Target, a Nudix hydrolase domain-containing protein from Exiguobacterium: MYPLYRIIVAIIRKGDQLLIVHNQSGQEKRWSLPGGQIESGETLEQALRREVEEETGLTVTSSSFAFLTENFMPTYQAHSLVTYFDCEVSGVLDSNDPDEEIIETKWINQTDLAEYITSEDVRLPLSAYLEEQHKGYYMFEEMKW

Starting design, a 63-residue minibinder: SSFLALLAKGRSFAFLIMLFAEADKMIKELKKKKGGDDEEVEEEVEELKEEAIAALKEFAERR

A model of the two together, with the target as the first chain:
């Protein structure tokens, strides 16, 4: 049986822009949406609020379900449930980041999504939601990055 | 590799993505270098898979 990873992800928009983050130093940048693992004892909303604050400095003022993906990676014996929430936020981005292994944040136009979010298994459900408000459940038997 | 273990210490979605992407890249480069059928290369590929799996288990077991 594969260990189950329970992950929340925040969709944060400002007009036509989407907030993305990057957690790497010294290597090719891999951008993703803000988010992370649910910790023991947390509700999804608690984890969402914590991850957004940690990674962006912003406060989630309301959230609603967008879509959920279930992902298998047999090569690594991994199984994940990734729940995406559409978030309204307040506050100011914490953009002062002098340290090498630092989360960098960026507003991108939604039309540039494919340039930054390269995994189809993340990008295609996200695009369906952003373009048509398509909510739902997606399952990928062999997720690729 | 110690790099895979360092990636797994993160809790964010971005670190999880990087862990899978980096492991896939390392395996692909090992297979390309030796044609993929060399016994030594296959052993190295299996060791990398085991390291990634161990890193993921530690990632999953964080409090």
């Amino acid at each position: 049986m594969y260990p189950l990873y329970r992950i929340i992800v925040a969709i944060i928009r400002k007009g036509d822009q989407l907030l993305i983050v990057h957690n790497q130093s010294g290597q090719e940048k891999r951008w993703s949406l803000p988010g992370g693992q649910i910790e023991s004892g947390e509700t999804l909303e608690q984890a969402l609020r914590r991850e957004v604050e940690e990674e962006t400095g912003l406060t989630v003022t309301s959230s609603s379900f967008a879509f959920l993906t279930e992902n298998f990676m047999p090569t690594y014996q991994a199984h994940s449930l990734v729940t995406y929430f559409d978030c309204e936020v307040s506050g100011v981005l914490d953009s002062n980041d002098p340290d090498e292994e630092i989360i960098e944040t960026k507003w991108i136009n939604q039309t540039d999504l494919a340039e930054y979010i390269t995994s189809e298994d993340v990008r295609l459900p996200l695009s369906a939601y952003l373009e048509e408000q398509h909510k739902g459940y997606y399952m990928f038997e062999e997720m690729k990055w | 590799s110690s790099f895979l273990a360092l990636l797994a210490k993160g809790r964010s979605f971005a670190f999880l993505i990087m862990l899978f992407a980096e492991a896939d890249k390392m395996i692909k480069e090992l297979k390309k270098k030796k044609g993929g059928d060399d016994e030594e290369v296959e052993e190295e590929v299996e060791e990398l898979k085991e390291e990634a799996i161990a890193a993921l288990k530690e990632f999953a077991e964080r409090r």

The site spans several target strands and their flanking loops. From binder helix 2, Phe13 rests among target Ile7, Val9 and Gly35, while Ile17 and Phe20 meet target Trp145. Helices 2 and 3 surround target Tyr76, and helix 3 also reaches target Tyr5 and Gln37. Nothing here is measured: all structures and effects on binding are computed predictions.

## Variant 1

What do the three glutamines of S12Q+I17Q+A60Q do?

The predicted effect is negative. In the parent sequence (the best design so far), Ser12 hydrogen-bonds to target Asn23, Ile17 meets target Arg30 and Trp145, and Ala60 touches target Tyr5. The variant cannot be placed reliably, so the cause stays open.

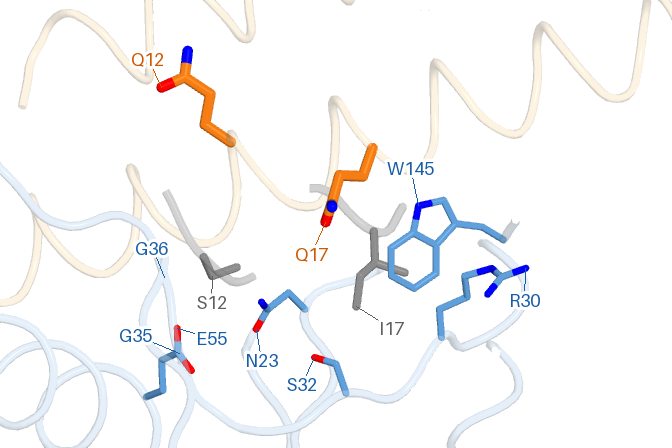
S12Q+I17Q near target Asn23, Arg30 and Trp145, with old side chains gray, new ones orange and target residues blue. In every panel, a dashed line is a polar contact in that particular model; a bond that most other predictions lack is treated as absent in the text.

## Variant 2

How does A14S+K49S+F59L fare?

It gives a predicted loss. The original residues contact target Asn23, Thr75 and Tyr5/Gln37, respectively. Reduced nonpolar surface may matter, but there is no dependable structure to check.

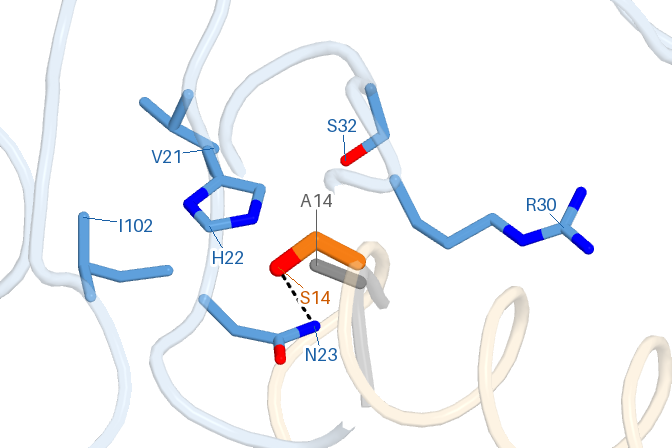
A14S near target Asn23 and Arg30.

## Variant 3

What follows from F13W, a larger ring in helix 2?

The predicted effect is neutral, and Phe13 stays. Tryptophan retains the backbone hydrogen bond to target Gly35 and trades target Ser32 and Val82 for Trp145, apparently an even exchange.

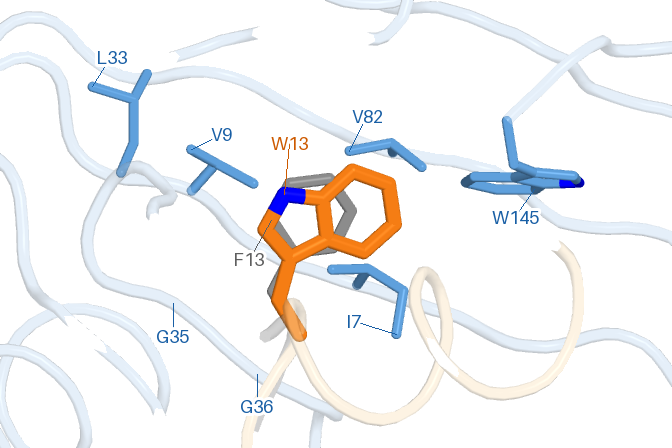
F13W among target Ile7, Val9, Gly35 and Trp145.

## Variant 4

What happens with F13Y+A14L+A52L?

The modelled interface deteriorates, leaving no trustworthy placement. The two alanines lie against target Asn23 and Tyr76, where leucines might be crowded, though the three replacements cannot be separated here.

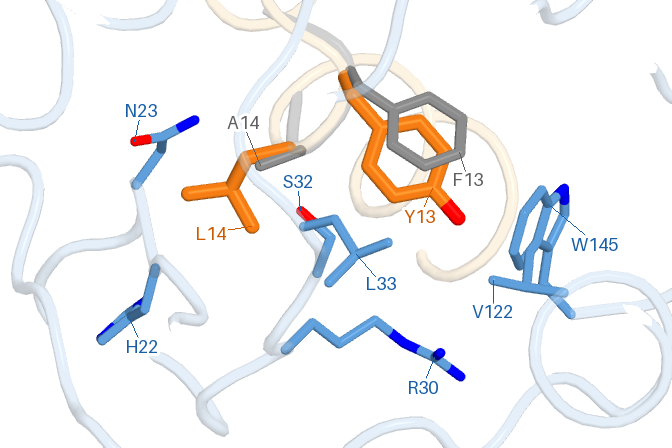
F13Y+A14L near target Asn23, Ser32 and Trp145.

## Variant 5

How does a flexible side chain do, in F13M?

The result is a predicted loss, with the binder's position uncertain. Since tryptophan is tolerated, the pocket by target Ile7 and Val9 probably prefers a rigid aromatic ring.

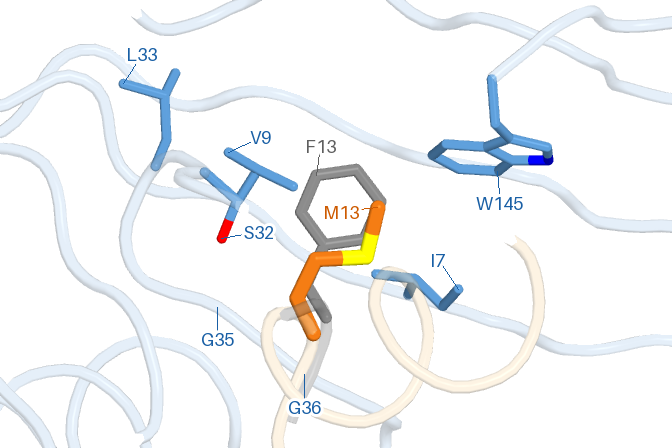
F13M beside target Ile7, Val9 and Gly35.

## Variant 6

What does F59W do near the end of helix 3?

It brings a large predicted gain and enters the parent sequence. Trp59 keeps its contacts with target Gln37 and shifts from target Tyr5 to Ile7, plausibly because the larger ring reaches further across the nonpolar surface. The binder's loop also changes partners: Arg11 forms a salt bridge with target Asp99, and Ser12 hydrogen-bonds to target Glu101 instead of Asn23.

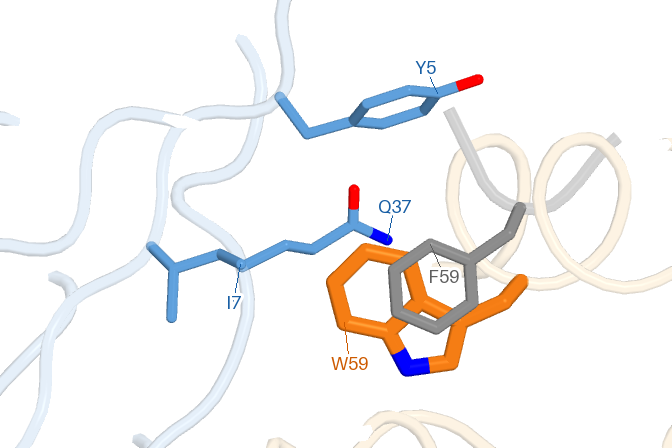
F59W with target Tyr5, Ile7 and Gln37.

## Variant 7

What comes of adding charge to helix 2 with A21K?

The predicted effect is negative. Ala21 lies against target Arg30; lysine adds contact with target Trp145 but brings two positive charges together. Repulsion is the likely cost.

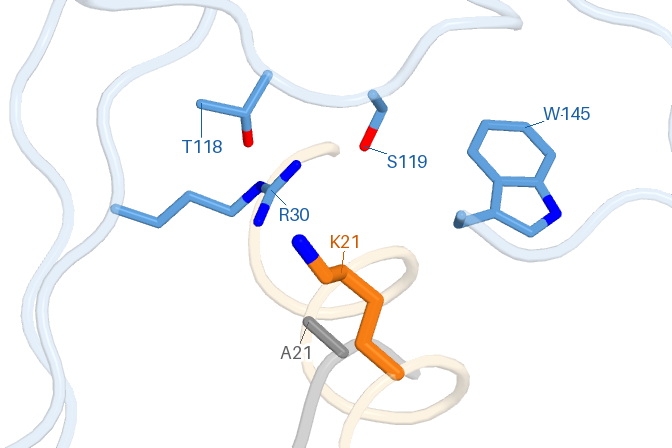
A21K beside target Arg30 and Trp145.

## Variant 8

How does the binder's first loop respond to G10K?

The modelled interface deteriorates. Gly10 only grazes target Glu101, whereas lysine rests on it and hydrogen-bonds to the target Glu100 backbone. These added contacts do not explain the result; the loop may need glycine's flexibility.

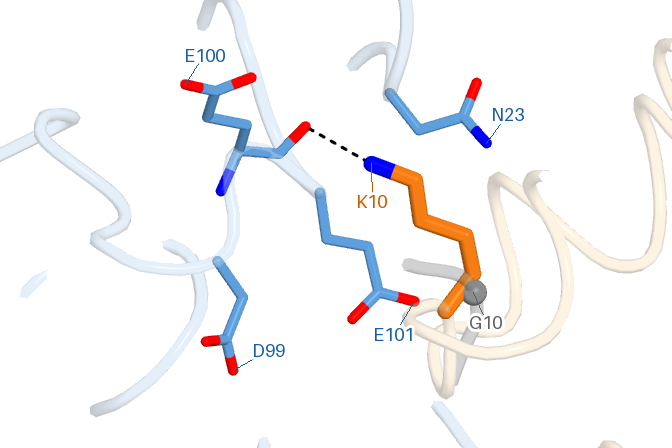
G10K near target Glu100 and Glu101.

## Variant 9

What is the effect of L6I+F13Y+E61R?

There is a predicted gain, and all three join the parent sequence. Tyr13 keeps phenylalanine's contacts, Ile6 eases away from target Ser25, and Arg61 has no lasting partner. Binder Phe15 gains contact with target Asn23, but no single replacement can take the credit.

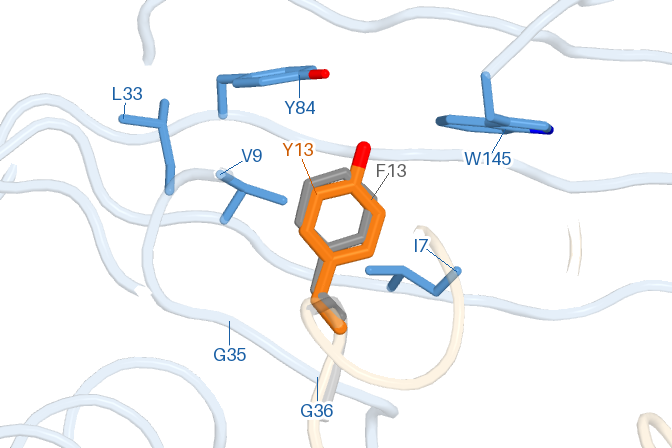
F13Y among target Ile7, Val9, Gly35 and Tyr84.

## Variant 10

Does R63N, at the binder's C-terminus, matter?

Yes, it causes a large predicted loss. Arg63 has no stable partner, while Asn63 touches target Gln37. Binder Arg11 now approaches the like-charged target Arg50, and binder Tyr13 leaves target Ser32, suggesting an unfavorable shift of the binder.

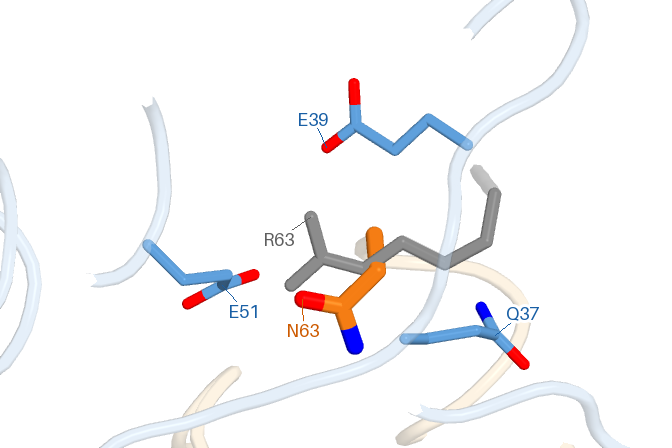
R63N near target Gln37, Glu39 and Glu51.

## Variant 11

Where does L16V+A23L+R63K lead?

The modelled interface deteriorates sharply, and no reliable arrangement emerges. Valine shortens a side chain that scarcely reaches target Ile7, and leucine adds bulk where Ala23 meets target Tyr76. Either could contribute, as could replacing Arg63.

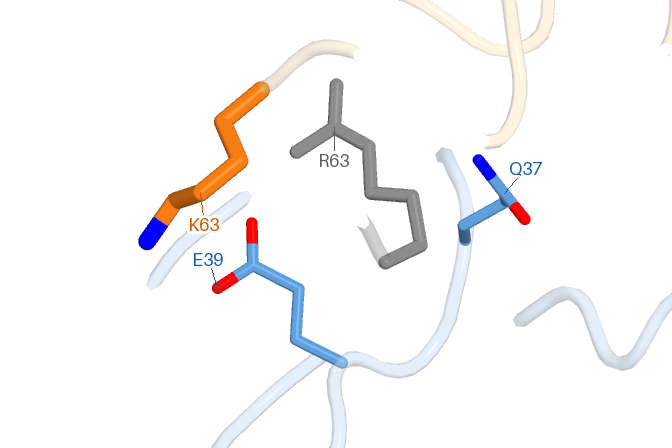
R63K near target Gln37 and Glu39.

## Variant 12

What does another ring in helix 2, L16F, do?

The modelled interface improves, and Phe16 is carried forward. Leucine only brushes target Ile7; phenylalanine lies against target Tyr5, Ile7, Ser80 and Trp145. Its broad face seems to fill space that leucine leaves open.

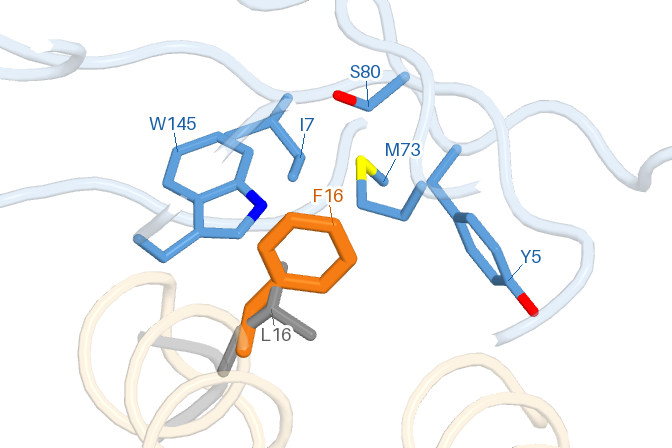
L16F among target Tyr5, Ile7, Ser80 and Trp145.

## Variant 13

How does a branched loop residue fare, in G10V?

The predicted effect is strongly negative. Valine meets target Asn23, while binder Phe15 loses target Asn23 and Glu101, and binder Ser12 loses its hydrogen bond to that glutamate. As with lysine, a side chain here may strain the loop.

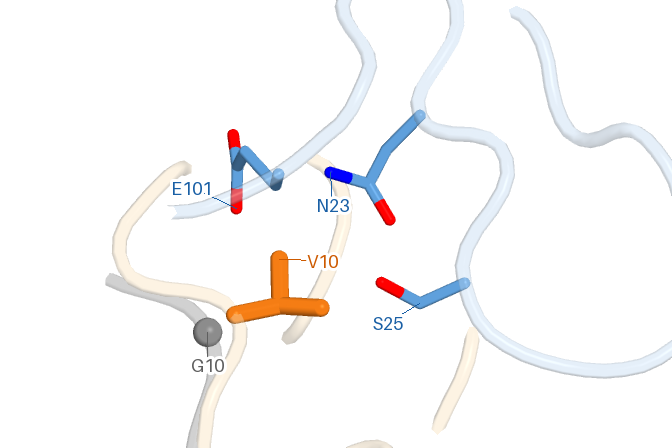
G10V near target Asn23, Ser25 and Glu101.

## Variant 14

What results from F3M+G10K+R62G?

A predicted loss follows. Met3 gives up a faint contact with target Ser25, Lys10 only skims the target, and Gly62 lacks arginine's contact with target Ser40. G10K is unfavorable alone in an earlier parent sequence, so it may contribute.

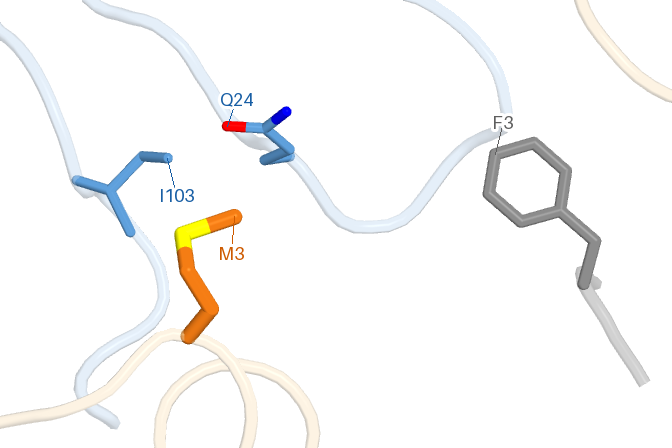
F3M near target Gln24 and Ile103.

## Variant 15

How do the polar replacements G10K+I17Q+K57R perform?

Their predicted effect is negative. Lys10 forms a salt bridge with target Glu101, Gln17 hydrogen-bonds to target Arg30 and Ser32, and Arg57 to target Gln77. However, binder Arg11 and Ser12 lose their backbone hydrogen bonds to target Glu101. The new bonds may not repay that, or the cost of shedding water.

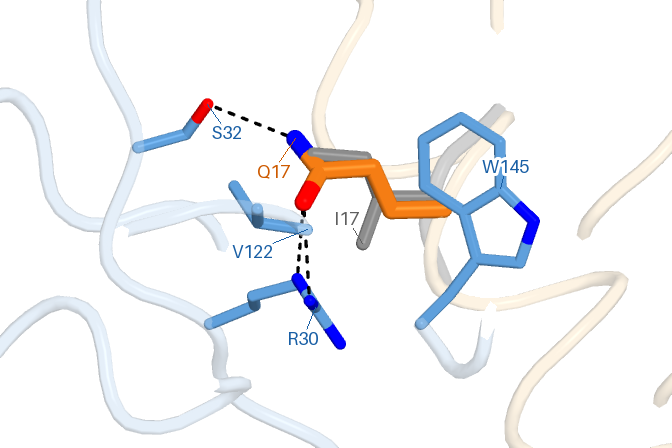
I17Q beside target Arg30, Ser32 and Trp145.

## Variant 16

What does removing a methyl group with A60G change?

The modelled interface deteriorates. Ala60 sits against target Tyr5 and makes a backbone hydrogen bond to target Gln37, whereas glycine hardly reaches either. It may also loosen the end of helix 3.

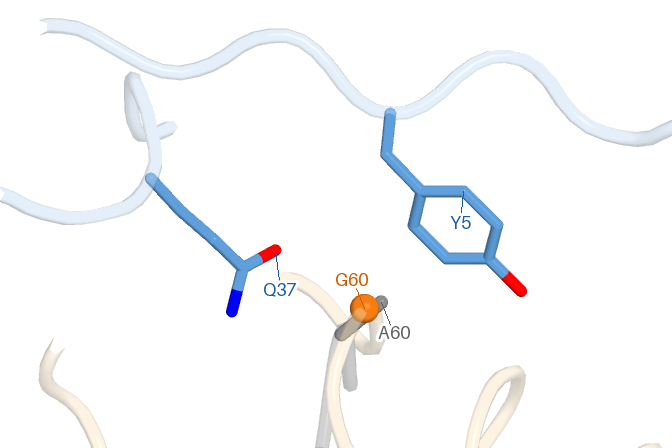
A60G beside target Tyr5 and Gln37.

## Variant 17

How does L7I+Y13F+A23E compare with the parent sequence?

It shows a large predicted loss. Ile7 gains contact with target Glu28, but Phe13 lacks the hydrogen bond that Tyr13 now makes to target Tyr84. Glu23 puts a charge beside target Tyr76, and binder Asp24 loses its hydrogen bonds to that residue. Either disruption could matter.

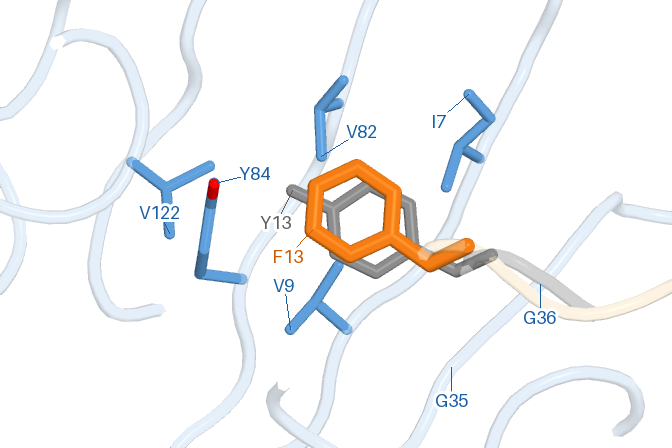
Y13F among target Ile7, Val9, Val82 and Tyr84.

## Variant 18

What does F3L+K9R+F20L produce?

The predicted effect is negative. Leu3 reaches target Glu28, Arg9 grazes target Ser25, and Leu20 exchanges target Ala78 for Met143. Binder Tyr13 loses packing against target Ser32 and Gly35 and its bond to target Tyr84, so the combination may unseat this ring.

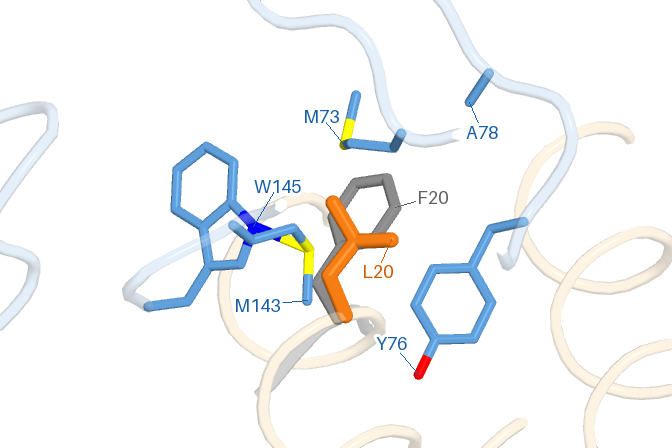
F20L among target Met73, Tyr76, Ala78 and Met143.

## What the predictions favor

The best design is variant 12, which carries L6I+F13Y+L16F+F59W+E61R and shows a large predicted gain over the start.

Its sequence: SSFLAILAKGRSYAFFIMLFAEADKMIKELKKKKGGDDEEVEEEVEELKEEAIAALKEWARRR

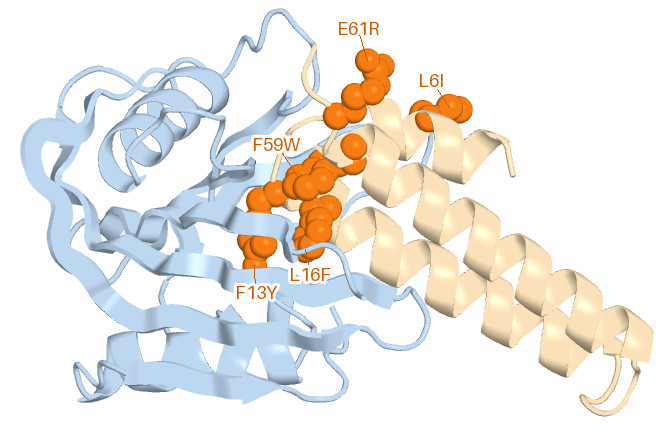
The final complex, with the target pale blue, the binder pale orange and side chains that differ from the start as orange spheres.

The predictions favor aromatic binder residues around target Ile7. Trp59 and Phe16 have the clearest support, since each gives a predicted gain alone. Position 13 accepts several rings, with tyrosine able to hydrogen-bond to target Tyr84. Binder Ile17 and Phe20 cover target Trp145, while small Ala23 and Ala52 and hydrogen-bonding Asp24 surround target Tyr76, although none of these is tested singly. In the loop, binder Arg11 and Ser12 supply polar partners for target Asp99 and Glu101.

The predictions also favor keeping binder Gly10, Ala60 and Arg63, even though the last has no steady contact. They argue against methionine at position 13, a positive charge at position 21 beside target Arg30, and new contacts that come at the expense of existing backbone hydrogen bonds.